Tuning a minibinder against a HEPN domain protein

The target is a HEPN domain-containing protein from Alphaproteobacteria. Its site is a mostly helical surface with neighboring loops, mixing acidic, aromatic and other nonpolar side chains. All structures and binding outcomes here are computed, and none has been measured.

The target sequence: MEPFVIQRQGFELKISSIEEAAALEAIGILNSSELIAWAGHMLNNGQYTASIDTLDDTPETSPERAHRLFKAATAELGVGVRSLHDAAFTAARVIIQQIADEEIDTEAGCQFLCHNFSLNSSQVGAASKFSEELGMREFVFLEHEMCHARAALQHPVPYDPGPPEVIKQEILSEAQRWLNANT

The starting binder, 65 residues long: MRGYFKELFFLALEAVRTNDPEAWEELEDKKEEFKEWMKENGILDSEERDRLVDGYVDFTVAKYQ

This is the structural model for those sequences.
Amino acid sequence: MEPFVIQRQGFELKISSIEEAAALEAIGILNSSELIAWAGHMLNNGQYTASIDTLDDTPETSPERAHRLFKAATAELGVGVRSLHDAAFTAARVIIQQIADEEIDTEAGCQFLCHNFSLNSSQVGAASKFSEELGMREFVFLEHEMCHARAALQHPVPYDPGPPEVIKQEILSEAQRWLNANT
Amino acid sequence: MRGYFKELFFLALEAVRTNDPEAWEELEDKKEEFKEWMKENGILDSEERDRLVDGYVDFTVAKYQ
Repeated sequence: MEPFVIQRQGFELKISSIEEAAALEAIGILNSSELIAWAGHMLNNGQYTASIDTLDDTPETSPERAHRLFKAATAELGVGVRSLHDAAFTAARVIIQQIADEEIDTEAGCQFLCHNFSLNSSQVGAASKFSEELGMREFVFLEHEMCHARAALQHPVPYDPGPPEVIKQEILSEAQRWLNANT
Repeated sequence: MRGYFKELFFLALEAVRTNDPEAWEELEDKKEEFKEWMKENGILDSEERDRLVDGYVDFTVAKYQ
């Protein structure tokens, strides 16, 4: 089955299984438009359930219904989310694997990873409470270092951690280390 | 020096997250420790050290609060 693709700022994320889609939905990454598009994608790939068919025809103005139908559809396909913790790990691995494989932009992917999977006083996602268990500390630091590196290119700053290219390589190395430690 | 910046980064995150007076005090203590380390090693002058260390921490706090 072809992967389902979602658009993010600076990259495209591939979702290659029903299990991955279920995990991403469980932690709040997929919006109602994306769930509806997922249903159409599943039908185009020969995967039919009554809930998929209904979800494909659901208006985008009904987000709660779209999420409910998605959960019903995955259950009909025999896929469930055992816990929010397991969903958070599965979802993080989807992004980290594509960073490590250089399938998505390193900087944008890291920023997205930190935004959705780390503690942030201005925004708390469903997966953020697992930030320590997910091993997000190094990604959070490297994302911050990238912010300084980008600022240093634009104007004089007190702290310059070096060129963005060096920090991108550190992010790639951390993605590989994380995958080795968690798979 | 990067080791000190990394320690400051995570102490700043903890202080912002908890808003605990002890966490803020630990952050301030680490800032002074880093400035003393730089002074002992002849790195920058006093004004430059303050601007570097305080600026780094202020930037971090502003980003995450």

The binder meets the site through its first and third helices. Each mutant is compared with the parent, the best design so far. Residues numbered above 100 belong to the target.

True or false: R17→M, T60→D and Y64→F together weaken binding? False; predicted binding is about the same. In helix 1, M17 settles against the target's L119 and N120, a loose edge of the interface for arginine. In helix 3, D60 keeps threonine's packing and hydrogen bond with H144 and adds a bond to H148, while F64 keeps the backbone bond to S121 and picks up H144. The binder's K63 loses its salt bridge to E143, so gains and losses may cancel. The parent stays.

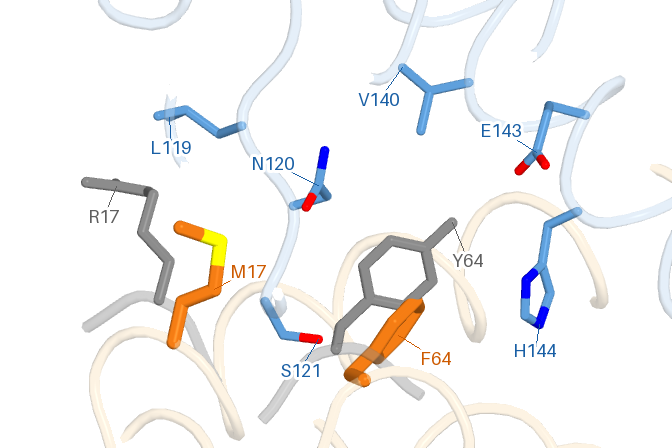
Y64→F and R17→M near the target's L119, N120, S121 and H144, with old side chains in gray, new ones in orange and target residues in blue. Here and below, any dashes link polar atoms that lie close in one sampled model; the text counts only contacts that most of the models share.

Quick sanity check on K6→G, L52→M and K63→H: gain, loss, or wash? A large predicted loss. The lysines formed salt bridges with the target's E138 and E143, which neither replacement keeps. G6 also gives up packing on F141, and M52 only grazes the loop where leucine rested on P158 and Y159. Glycine may loosen helix 1 too, but no one mutation can be blamed.

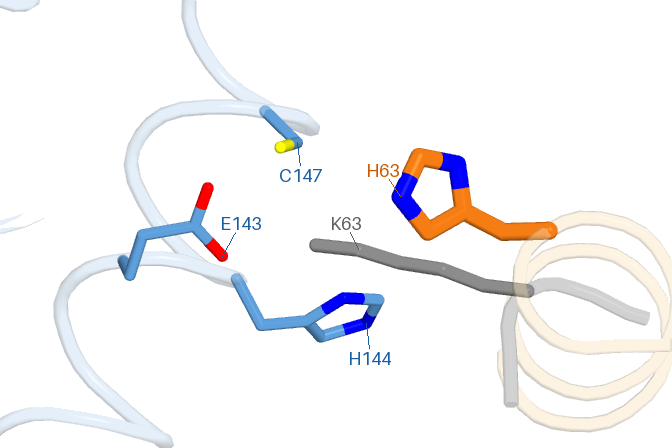
K63→H beside the target's E143, H144 and C147.

Does the F5→P mutant hold onto the target as well as the parent? No, it is predicted to hold far less well. Proline still touches the target's Y159, as phenylalanine did, and adds P158. But the binder shifts, pulling its L52 off Y159 and its Y56 off H144. Proline lacks a backbone NH and probably distorts the start of helix 1.

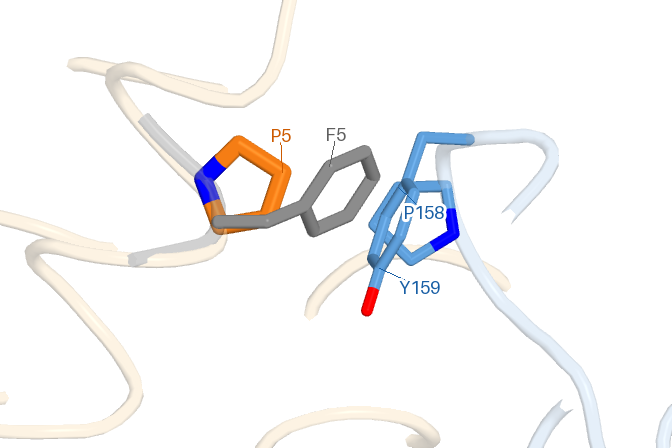
F5→P next to the target's P158 and Y159.

Do K6→N, Y56→F and K63→S enhance binding? No, they reduce it in the prediction. N6 stays on the target's F141 but trades the E138 salt bridge for a hydrogen bond, and S63 is too short to reach E143. F56 keeps H148 and Y159 while losing H144. Removing positive charge opposite the glutamates is a plausible cause, though this mutant cannot separate the effects.

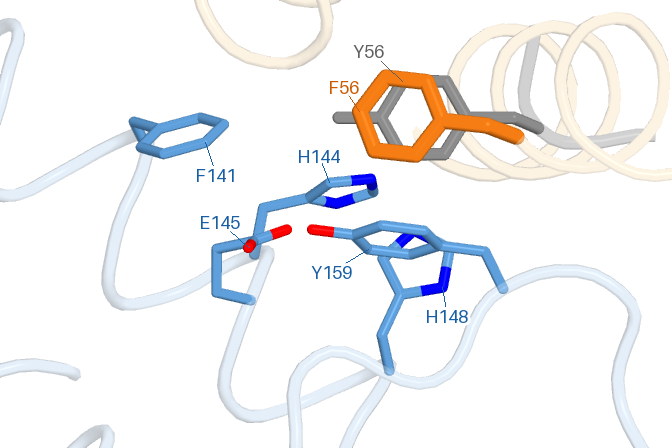
Y56→F among the target's H144, H148 and Y159.

If T60→N went into the binder, would the complex be more or less stable? Less stable, by the calculation. Asparagine still hydrogen-bonds to the target's H144 but no longer packs against it, as both threonine and aspartate did. The binder's Y56 and F59 also slip off H144, and K63 loses E143. A snug fit around this histidine seems to matter beyond the hydrogen bond.

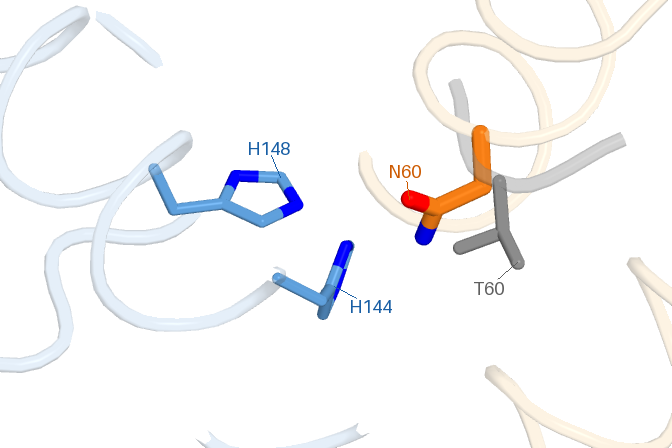
T60→N facing the target's H144 and H148.

True or false: F5→V leaves the binder with a weaker grip? False; the modelled grip is about equal. Valine keeps the contact with the target's Y159 and adds F141, although the binder's L52 loses the loop. Position 5 apparently needs no aromatic ring, which fits the idea that proline's trouble lay in the backbone. The starting design remains the parent.

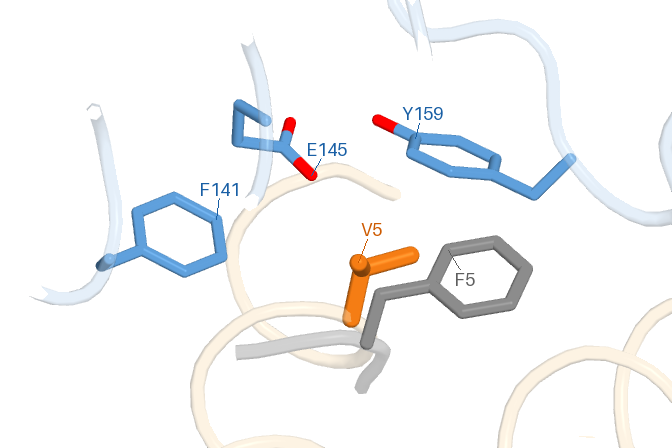
F5→V near the target's F141 and Y159.

Is R51→Y a gain, a loss, or a wash? A predicted gain. This helix 3 arginine only brushed the target's P158, whereas tyrosine packs on both V157 and P158. A flat ring likely suits that nonpolar loop better than a flexible, charged chain. Although the binder's L52 lets go of P158, this mutant becomes the parent.

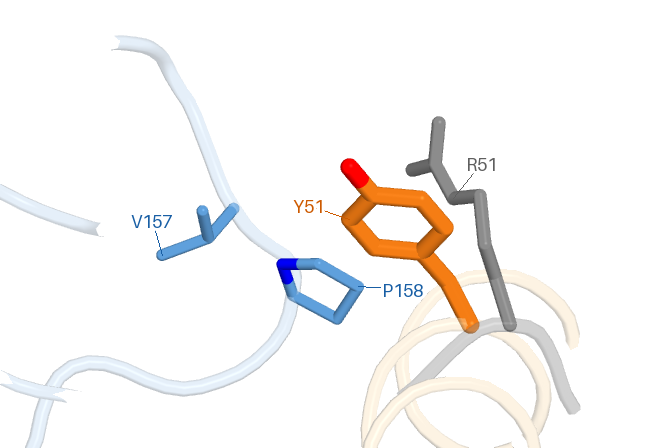
R51→Y against the target's V157 and P158.

With K63→R added, does the binder hold on as well as before? Yes, and it is expected to hold better. Arginine keeps lysine's salt bridge to the target's E143 and its packing on C147, and adds a hydrogen bond to H144. Its broad guanidinium group can serve neighboring partners at once, which probably explains the improvement. The parent now carries Y51 and R63.

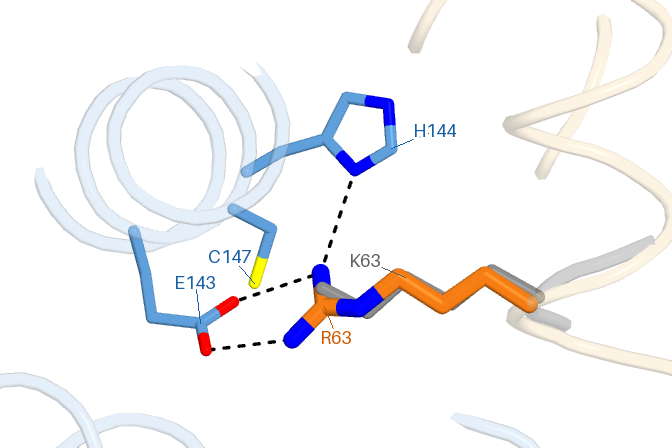
K63→R alongside the target's E143, H144 and C147.

Does Y56→F on its own enhance binding? No, predicted binding is essentially unaltered. Both rings pack on the target's H148 and Y159, so the hydroxyl looks dispensable, even with the binder's Y51 slipping off V157. This suggests that the earlier mutant containing F56 suffered from its lysine replacements, though the parent has changed since. Y56 stays.

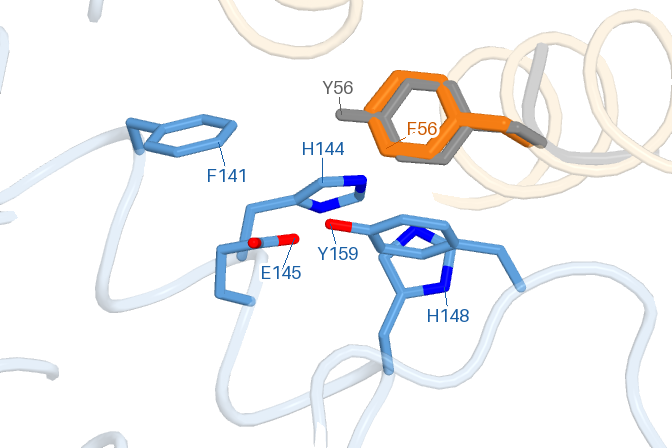
Y56→F near the target's H148 and Y159.

Would F10→L, L52→K and Y56→A make the complex more or less stable? Less stable, the modelling says. L10 keeps the target's R137 but loses F141. K52 swaps packing on Y159 for a hydrogen bond to the backbone of P158, and A56 scarcely reaches the H148 and Y159 surface that tyrosine covered. Each mutation strips away packing, and the new polar bond apparently cannot make up for it.

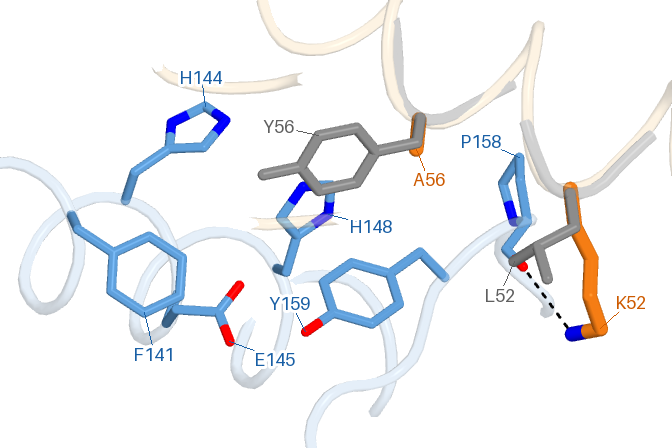
Y56→A and L52→K near the target's H148, P158 and Y159.

True or false: Q65→M weakens binding? False; computed binding is about the same. This is the binder's last residue, just past helix 3, and neither side chain makes lasting contact with the target. The binder's Y51 loses V157, again at no evident cost. The mutation is not kept.

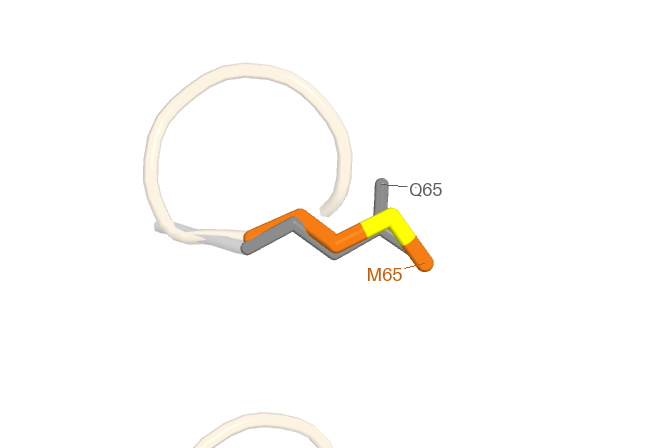
Q65→M, with no target residue close enough to be drawn.

A quick check on F59→S: gain, loss, or wash? A loss, as predicted here. The phenylalanine in helix 3 spreads across the target's H144, C147, H148 and A151, while serine only skims H148. A small polar side chain presumably leaves this stretch of the target helix uncovered.

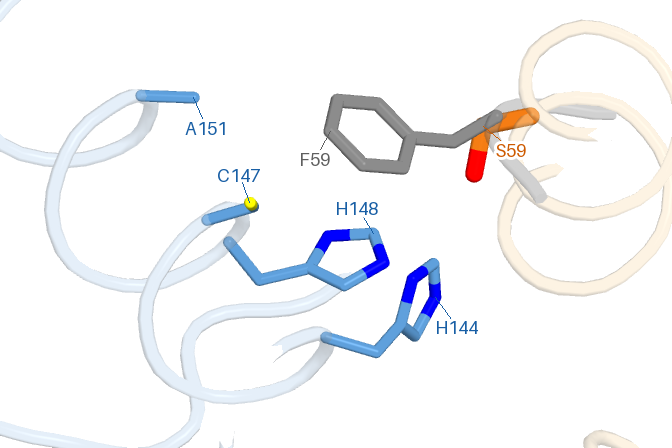
F59→S opposite the target's H144, C147, H148 and A151.

Does a mutant with K6→F, F9→L and R17→Q still hold on as well as the parent? Yes, and even better in the model. F6 gives up the salt bridge to the target's E138 and packs on R137 as well as F141. L9 covers V140, F141 and H144 just as phenylalanine did, and Q17 lightly touches S121 where arginine had no steady partner in this parent.

The rest of helix 1 adjusts. The binder's R2 switches from E145 and E170 to E138, F5 gains F141, and F10 moves from F141 to V140. The helix may be seating better, but no single mutation can take the credit. All three pass into the new parent.

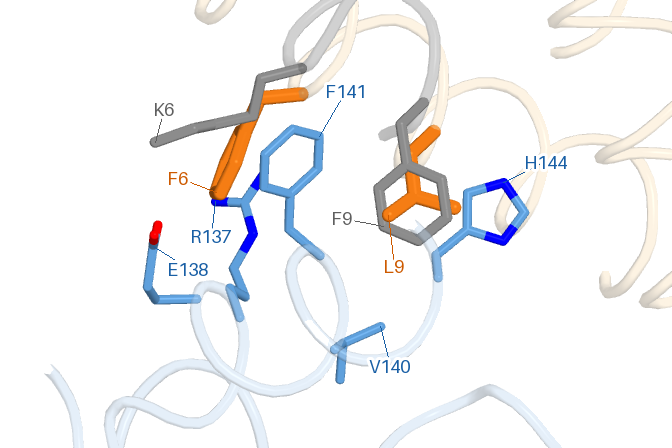
F9→L and K6→F by the target's R137, E138, V140, F141 and H144.

Does the reversal F6→K enhance binding? No, the prediction is about level. Lysine recovers the target's E138 and keeps F141, while the binder's R2 returns to E145 and E170. Either arrangement seems to work, which points to L9, Q17 or both as the source of the previous gain, though their contacts do not show why. F6 stays.

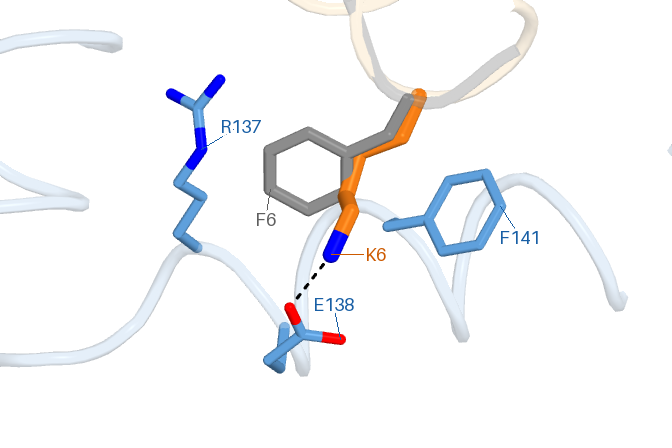
F6→K beside the target's R137, E138 and F141.

If L9→S, F59→W and R63→S went in, would the complex be more or less stable? Much less stable, according to the prediction. S9 abandons leucine's packing on the target's V140, F141 and H144. S63 loses the E143 salt bridge, the H144 hydrogen bond and the C147 contact. W59 keeps most of phenylalanine's footprint but misses A151. The serines are the likelier culprits, though tryptophan is not tested alone.

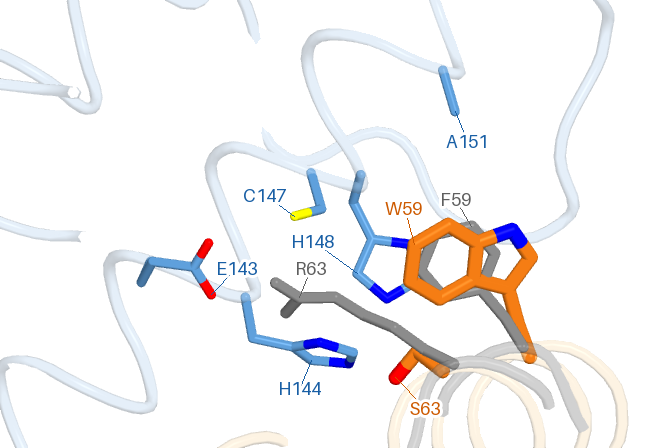
F59→W and R63→S near the target's E143, H144, C147, H148 and A151.

The best design overall carries K6→F, F9→L, R17→Q, R51→Y and K63→R. It is predicted to bind far better than the start, and its modelled interface is a confident one.

The final sequence: MRGYFFELLFLALEAVQTNDPEAWEELEDKKEEFKEWMKENGILDSEERDYLVDGYVDFTVARYQ

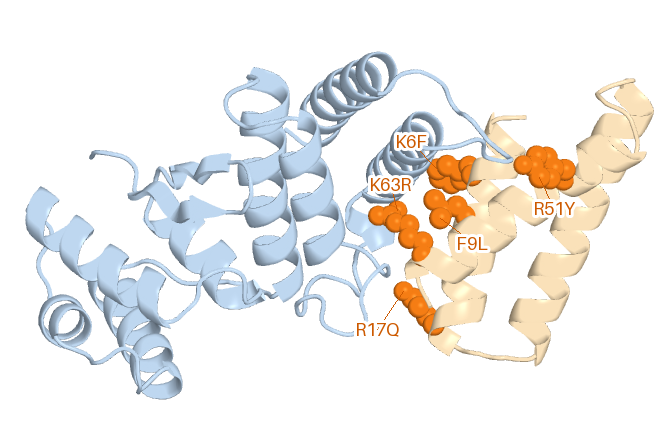
The whole final complex, with the target in pale blue, the binder in pale orange and side chains that differ from the start as orange spheres.

What does this target want from a binder? The predictions favor close packing around the target's H144, with nonpolar cover extending to F141 on one side and the V157 to Y159 loop on the other. In the binder's helix 1, that means leucine or phenylalanine at 9, supported by F10, and phenylalanine or valine at 5. Position 6 can be phenylalanine or lysine, with either R2 or K6 pairing with E138.

In helix 3, they favor tyrosine at 51 against the loop, leucine at 52, an aromatic ring at 56, phenylalanine at 59, and a residue at 60, such as threonine, that both packs on and hydrogen-bonds to H144. Arginine at 63 links E143 and H144. The mutations to avoid are proline at 5, serine at 59 and asparagine at 60. Small side chains at 6, 9, 56 and 63 also look risky, though that evidence comes only from combined mutations.